The target was a SWIB/MDM2 domain-containing protein from Sphingomonadales.

Target sequence: MAKQVKVDKTNPDAVHQQIEVSPELAAVVGEGPMARGEVVSKIWDYIRKHKLQAEDDGREIEPDETLAKVVGDKRLSMFQMTAKVNAHIRSPGQEGGGKR

Starting antibody Fv, with the heavy chain (HC) and light chain (LC) each numbered sequentially: VH: QVQLVQSGAEVKKPGSSVKVSCKASGYSSTSLFIHWVRQAPGQGLEWMGVILIGYGIADYNQRFKGRVTITADESTSTAYMELSSLRSEDTAVYYCARWDFGLQTISYWGQGTLVTVSS VL: DIVMTQTPLSLSVTPGQPASISCRSSRSLLDDNGTNILHWYLQKPGQSPQLLIYKASNRFIGVPDRFSGSGSGTDFTLKISRVEAEDVGVYYCSQNLDGPITFGQGTKLEIK

Co-folded model of the target and the binder:
Amino acid sequence: MAKQVKVDKTNPDAVHQQIEVSPELAAVVGEGPMARGEVVSKIWDYIRKHKLQAEDDGREIEPDETLAKVVGDKRLSMFQMTAKVNAHIRSPGQEGGGKR
Amino acid sequence: QVQLVQSGAEVKKPGSSVKVSCKASGYSSTSLFIHWVRQAPGQGLEWMGVILIGYGIADYNQRFKGRVTITADESTSTAYMELSSLRSEDTAVYYCARWDFGLQTISYWGQGTLVTVSS
Amino acid sequence: DIVMTQTPLSLSVTPGQPASISCRSSRSLLDDNGTNILHWYLQKPGQSPQLLIYKASNRFIGVPDRFSGSGSGTDFTLKISRVEAEDVGVYYCSQNLDGPITFGQGTKLEIK
């Protein structure tokens, strides 16, 4: 289980799929494997802990140095952040993808 | 397994507000993105906004800025959309929909809630 | 906002014949991984929209293999190899590479 991620083809919702994370994402969310839904939760725990929500609009994120290695250093919405985070996730059998 | 159940149809007068609920079932307690999309009669789909349940953080289509408020109650896995200062052109079916992080798209839609605004 | 343009807006098809729907975006829908963040939905009469194709070419679970998606960047196509009566409805393409999420105008498919 820990070294191999099981893909549940009978469940189209991938939120429970165990996935691998890049070293850069691991600095934010911890080492994999973990469920996809855990990645989202742990990112937001990190954002709140480090007070990364923009002062003038709490719906936007101003990344610190650590998070910037995943999402870039530009201010972005949570919506835009999702695409950048997915570049740091590898599904079972998938070669390391995305920027980095 | 995933099911989104919305509150019932509403008839409203111009200038009033409506609050539509969307209860998610079959979801784990981690995180859940719920989107709101509306469709006027005979028209296409218009995205209104999104909320991350559990964190209460929402983002909106600027077209609706100032009139729409999206909230959530994590304990019941329920999202709410409130549209204020209603106009006749707000007559539409309002859908909630679940975003799937891995698919990077909306995967399941609620049944829709008809809101009719008439004088 | 990224503008999504569908053609045709209406399609009348004899059962068993193929159908093709085009979707063009005002900007490239490729993300940093080379993934096209472009999706197709079907709204059958009286129903909520349902996901057909995600990320340009992937069929959602339960979607028949007569549906296929292709294209990249700004030009995308949904094809139905053999149209069946149950395929009637309005087809929408959608992007969510950048907010706000936007949809094409819809393509109404009818059986003649």

All structures and binding outcomes described here were computed rather than measured.

The mutant combining HC L52I, F101I and Y108L was predicted to bind worse than the starting design. In that parent, HC Phe101 lay against target Val40, Thr82, Val85, Asn86 and Ile89, HC Leu52 met target Val40 and Trp44, and HC Tyr108 had no stable contact. The mutant could not be placed reliably on the target, so no single change could be blamed.

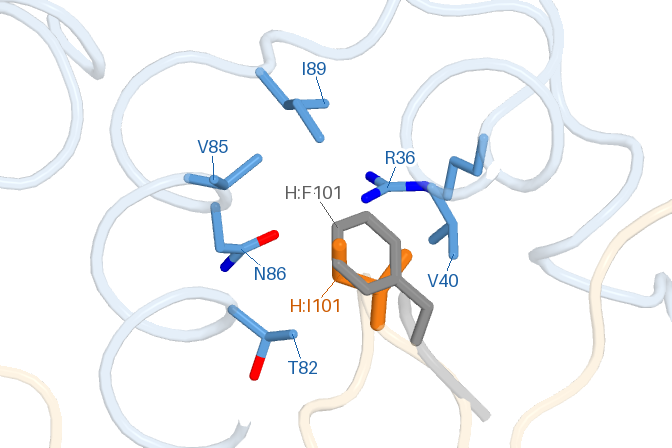
HC F101I near target Val40, Thr82, Asn86 and Ile89, with the old side chain gray, the new one orange and target residues blue. Here and below, any dashes link polar atoms that lie close in one sampled model; the text goes by what most predictions agree on, which may be fewer bonds.

Together, HC F33L, V50I and L52Q scored far below the parent. HC Phe33 and Leu52 had both covered target Val40, while HC Val50 grazed target Met78. No dependable pose emerged, but losing a ring and adding a polar amide plausibly suited this hydrophobic patch poorly.

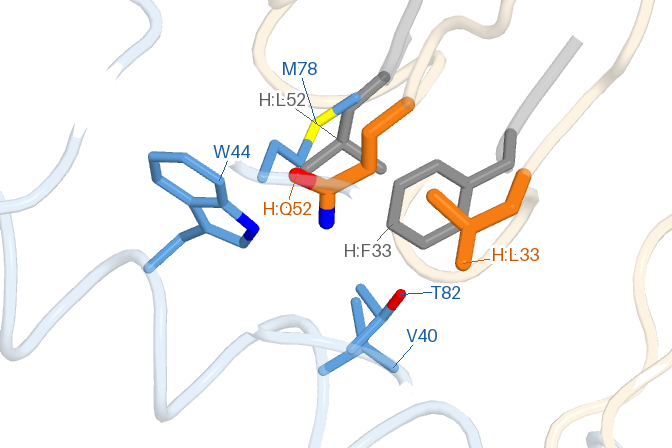
HC L52Q and F33L beside target Val40, Trp44, Met78 and Thr82.

HC F33Q alone was predicted to be deleterious. Glutamine gave up the ring's contact with target Val40 and only brushed Met78. HC Trp47 gained a contact with target Phe79, apparently too little to replace the lost nonpolar packing.

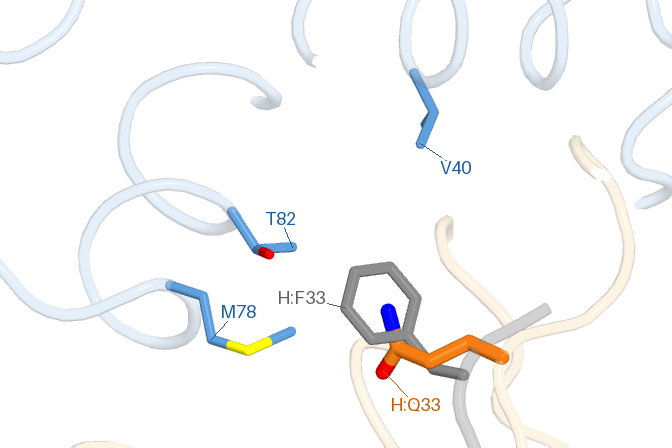
HC F33Q with target Val40, Met78 and Thr82.

HC S28T was computed to be neutral, and the parent was retained. Serine and threonine both just reached target His16, leaving the added methyl group little to do.

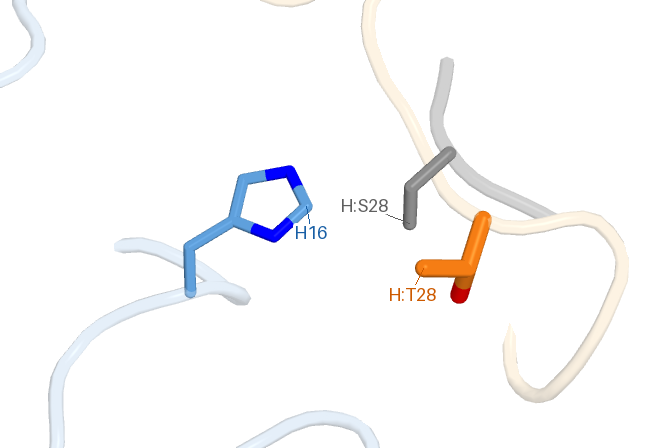
HC S28T next to target His16.

A mutant carrying HC W99Y and F101L with LC I37L outperformed the starting design in silico and became the parent. HC Trp99 had rested on target Phe79, whereas tyrosine lightly touched target Thr82. HC Leu101 kept target Val40 but exchanged the contacts around Asn86 for Val15 and Arg36. LC residue 37 made no lasting contact in either form. The smaller side chains may have seated the HC CDR3 loop better, although their effects were not separated.

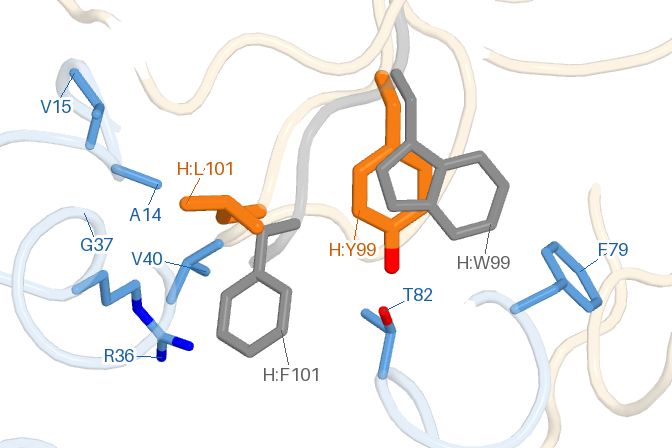
HC F101L and W99Y among target Val15, Arg36, Val40, Phe79 and Thr82.

The combination of HC S31A, G102E and Q104L scored level with the parent and was not adopted. In a shifted pose, HC Ala31 met target Val40 and HC Glu102 lay against target Arg36. HC Leu104 stayed on target Asn86 but lost glutamine's hydrogen bond to it, so gains and losses may have cancelled.

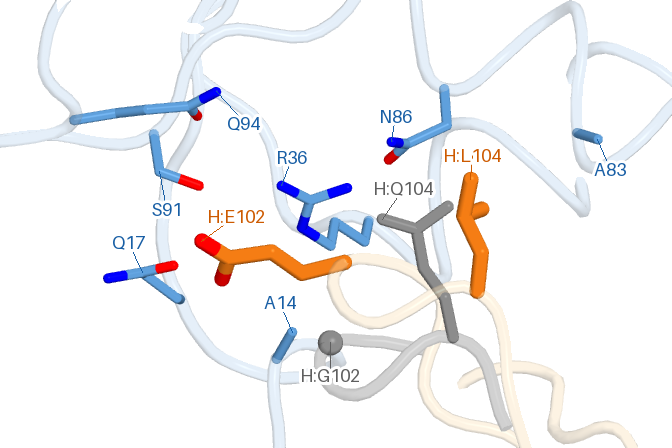
HC G102E and Q104L near target Arg36, Ala83 and Asn86.

HC Y27D, L52F and Y55R were computed to be unfavorable as a set. HC Asp27 contacted target His16 where tyrosine had grazed Asp13, and HC Phe52 reached target Val40 as well as Trp44. HC Arg55 replaced tyrosine's hydrogen bonds with a salt bridge to target Asp45, but also brought a positive charge near target Arg48. Repulsion was one possible cost, though none of the changes was isolated here.

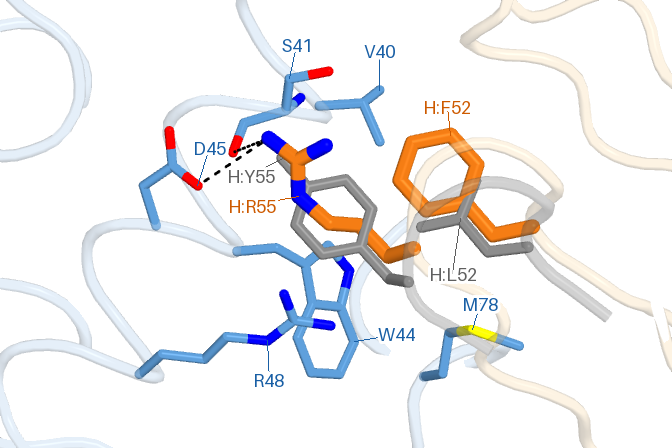
HC Y55R and L52F with target Val40, Trp44, Asp45 and Arg48.

With HC F33Q and Q104L plus LC I101Y, the design underperformed in silico. HC residue 33 lost its packing against target Val40 and Met78, HC Leu104 could not hydrogen-bond to target Asn86, and LC Tyr101 kept the existing contact with target Phe79. New contacts elsewhere, including a hydrogen bond from HC Thr30 to target Ser41, did not compensate. The result agreed with the earlier cost of HC F33Q alone.

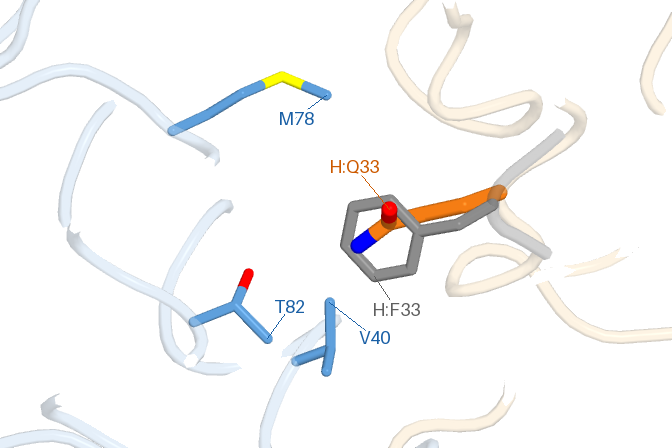
HC F33Q beside target Val40, Met78 and Thr82.

The mutant with HC S28T and Q104L and LC P100R was predicted to bind better, and all three changes were carried forward. HC Leu104 traded the hydrogen bond to target Asn86 for packing across both Ala83 and Asn86, while HC Thr28 skimmed target His16. The pose moved, bringing HC Phe33 onto target Phe79 and Thr82 and HC Ile57 onto target Arg59, as LC Ile101 left target Phe79. LC Arg100 came near the like charge of target Arg59, a liability that the broader packing may have outweighed.

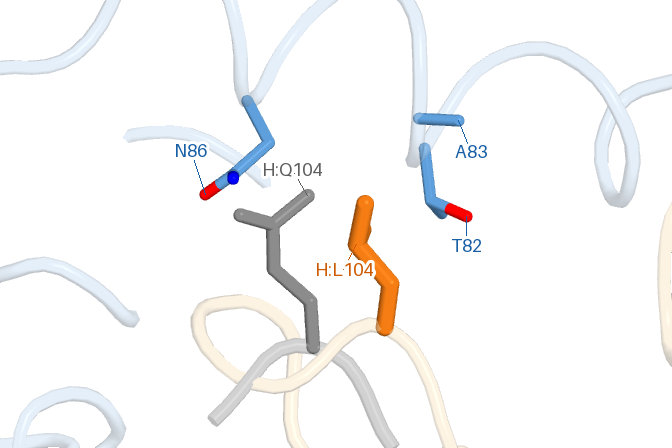
HC Q104L with target Thr82, Ala83 and Asn86.

On its own, HC Y55R was predicted to be neutral and was not kept. A salt bridge replaced the hydrogen bond to target Asp45, but the arginine again sat near target Arg48, and HC Leu52 lost contact with target Trp44. Attraction and repulsion probably offset each other on this patch of mixed charge.

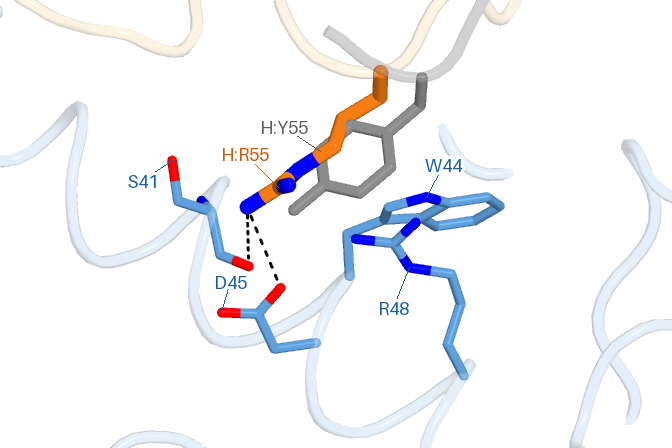
HC Y55R among target Ser41, Trp44, Asp45 and Arg48.

HC A58T scored about the same as the parent, which stayed in place. Although the pose shifted, either residue made only glancing contact with target Arg59 and Phe79.

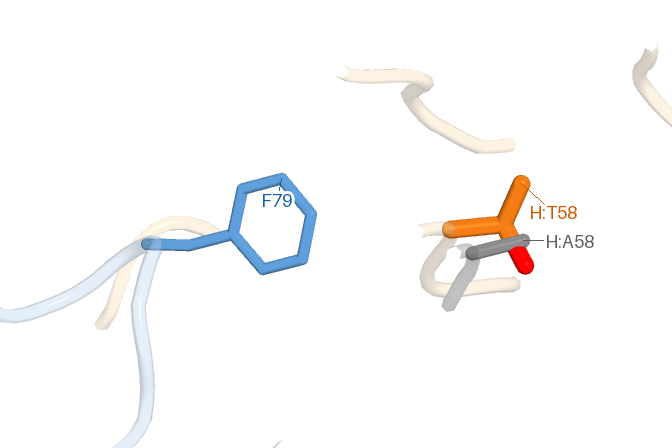
HC A58T near target Phe79.

Pairing HC T30S with I57R was also computed to be neutral, and neither was retained. HC residue 30 remained at the fringe of target Ser41. HC Ile57 had contacted target Trp44, Arg59, Met78 and Phe79, whereas arginine met only Gly58 and Arg59. HC Tyr55 gained a hydrogen bond to the target Gly58 backbone, but other packing was lost, so the contacts did not fully explain the tolerance.

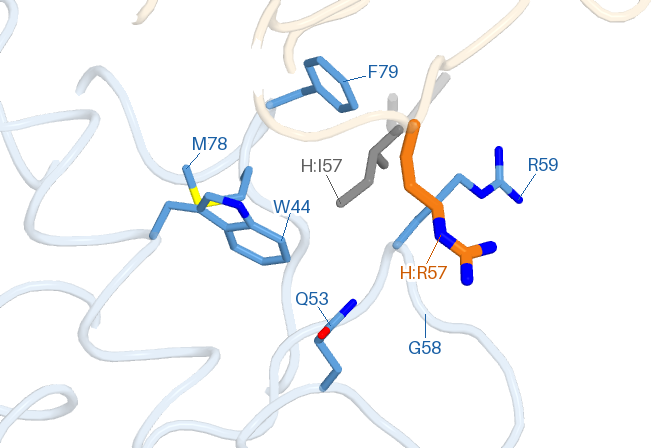
HC I57R with target Trp44, Gly58, Arg59, Met78 and Phe79.

HC S31A with G102E was predicted to be beneficial, and this mutant became the parent. HC Ala31 kept target Val40 while giving up serine's hydrogen bond to target Ser41. Where glycine had hardly reached target Arg36, HC Glu102 packed against it and formed a salt bridge, and the shifted pose set HC Thr30 on target Gly37. The charge pair was a plausible source of the gain, but the two changes were never separated, and both had appeared in a neutral mutant of an earlier parent.

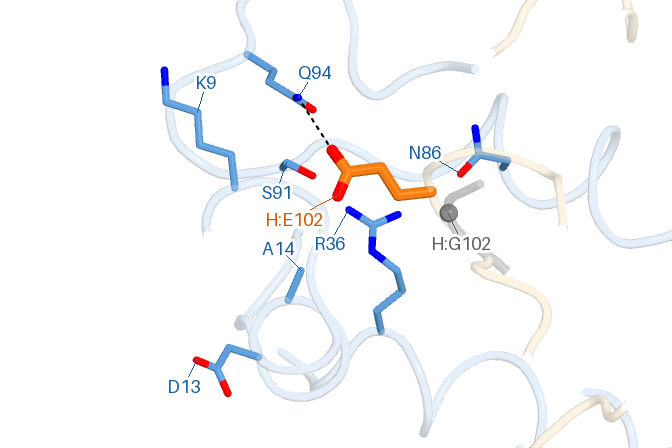
HC G102E near target Ala14, Arg36 and Asn86.

HC D59R scored below the parent. Contact with target Phe79 survived, but the salt bridge from HC Asp59 to target Arg59 did not. The pose also moved, drawing HC Leu101 off target Val40 and toward Asn86 and Ile89. Reversing the charge probably removed a useful anchor.

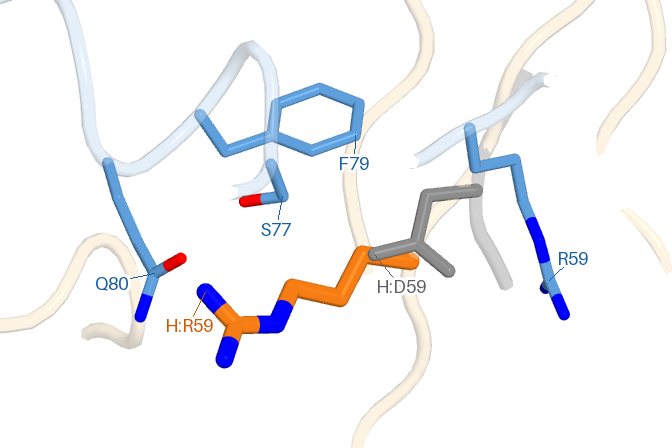
HC D59R beside target Arg59, Phe79 and Gln80.

The single change HC L52F was computed to be favorable and was carried forward. Phenylalanine preserved leucine's contacts with target Val40 and Met78 and added Trp44, suggesting that the larger ring filled this hydrophobic surface better. LC Asn33 also gained a contact with target Ala87. The earlier unfavorable set containing HC L52F had thus been a poor guide to its value in this parent.

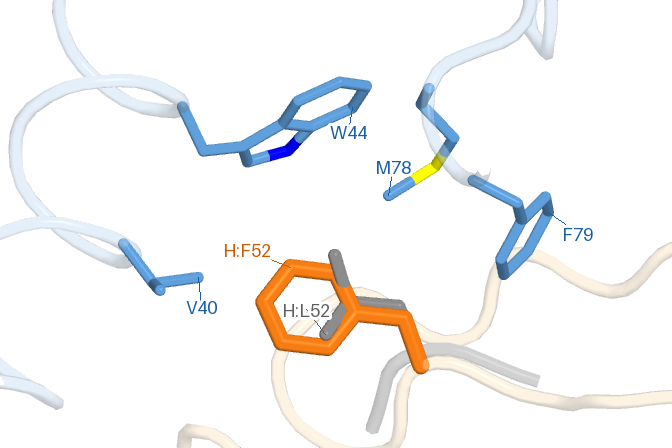
HC L52F among target Val40, Trp44, Met78 and Phe79.

HC D59W was predicted to be strongly deleterious. Tryptophan lay against target Arg59, Met78 and Phe79, but forfeited the salt bridge. HC Ile57 also left target Phe79, HC Tyr99 lost its hydrogen bond to target Thr82, and LC Asn33 left target Ala87. Bulk apparently could not substitute for the negative charge and may have disturbed the surrounding fit.

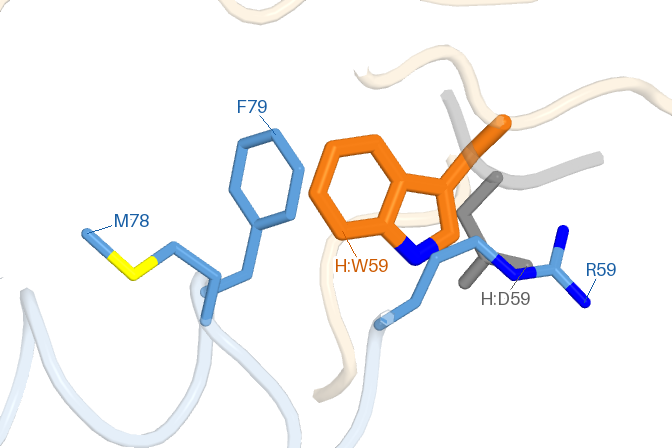
HC D59W with target Arg59, Met78 and Phe79.

Combining HC I57Y with LC D32N gave a mutant predicted to bind worse. HC Tyr57 exchanged target Phe79 for Met78 and hydrogen-bonded to target Gln53, while LC Asn32 only grazed target Lys84, with which aspartate had formed a salt bridge. Losing that charge pair may have outweighed the new hydrogen bonding, though the tyrosine could also have contributed.

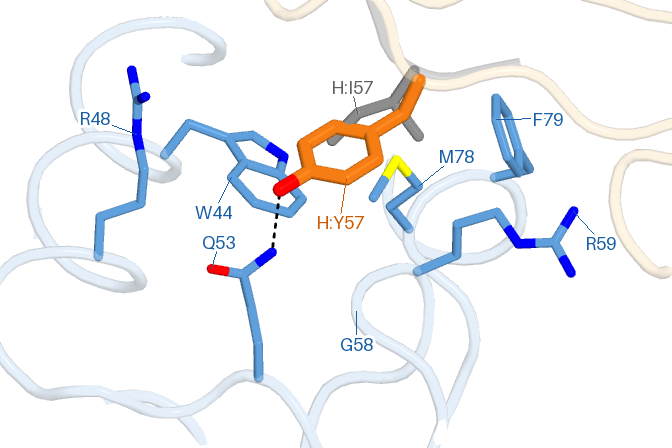
HC I57Y near target Trp44, Gln53, Arg59, Met78 and Phe79.

HC D59Y and L101K with LC K55Q scored far below the parent. The changes removed the acidic partner of target Arg59 and put a lysine where HC Leu101 had met target Val15, Arg36 and Val40. LC Lys55 had only skirted target Asn86 and Arg100. Both HC changes looked chemically costly, but without a reliable pose the cause remained uncertain.

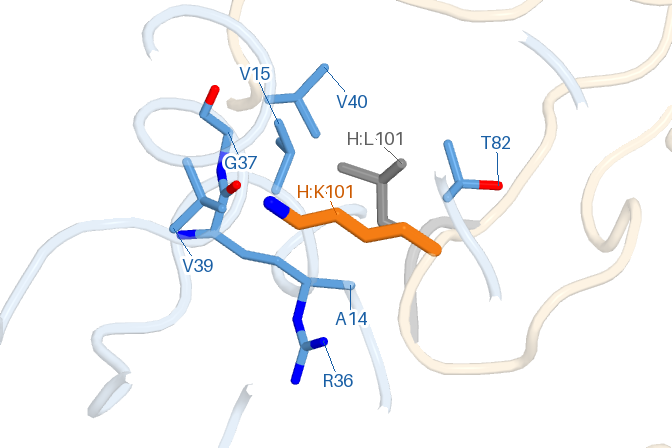
HC L101K, laid onto the parent's pose, near target Val15, Arg36 and Val40.

The best design overall was the parent established by HC L52F, which had a confidently modelled interface and was predicted to bind far better than the start. It carried HC S28T, S31A, L52F, W99Y, F101L, G102E and Q104L, together with LC I37L and P100R.

Final sequence: VH: QVQLVQSGAEVKKPGSSVKVSCKASGYTSTALFIHWVRQAPGQGLEWMGVIFIGYGIADYNQRFKGRVTITADESTSTAYMELSSLRSEDTAVYYCARYDLELLTISYWGQGTLVTVSS VL: DIVMTQTPLSLSVTPGQPASISCRSSRSLLDDNGTNLLHWYLQKPGQSPQLLIYKASNRFIGVPDRFSGSGSGTDFTLKISRVEAEDVGVYYCSQNLDGRITFGQGTKLEIK

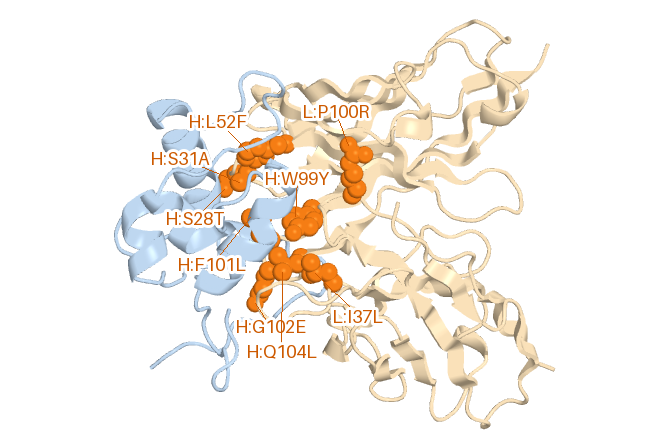
The whole final complex, with the target pale blue, the binder pale orange and the side chains that differ from the start as orange spheres.

The predictions favored a hydrophobic center over target Val40, Trp44, Met78 and Phe79, supplied by aromatic rings at HC 33 and 52 and supported by HC Val50 and Ile57. Beside it, HC Tyr55 packed against target Trp44 and Arg48 and hydrogen-bonded to Asp45. The preferred combinations also placed HC Ala31 against target Gly37 and Val40, HC Tyr99 in a hydrogen bond with target Thr82, HC Leu101 on target Val15, Arg36 and Val40, and HC Leu104 on target Ala83 and Asn86, although none of these four was tested alone.

Around that center, the predictions favored acidic side chains facing the target's basic ones. The clearest case was HC Asp59 with target Arg59, since every mutant that replaced it scored below its parent. LC Asp32 with target Lys84 had less direct support, as did HC Glu102 with target Arg36, a pair that showed packing but no salt bridge in the final model. Arginine at HC 55 or 57 and small changes at the margins brought no predicted gain. The changes to avoid were glutamine at HC 33 and a positive or bulky residue at HC 59, and, on the weaker evidence of combined mutants, a polar residue at HC 52, lysine at HC 101 and loss of the charge at LC 32.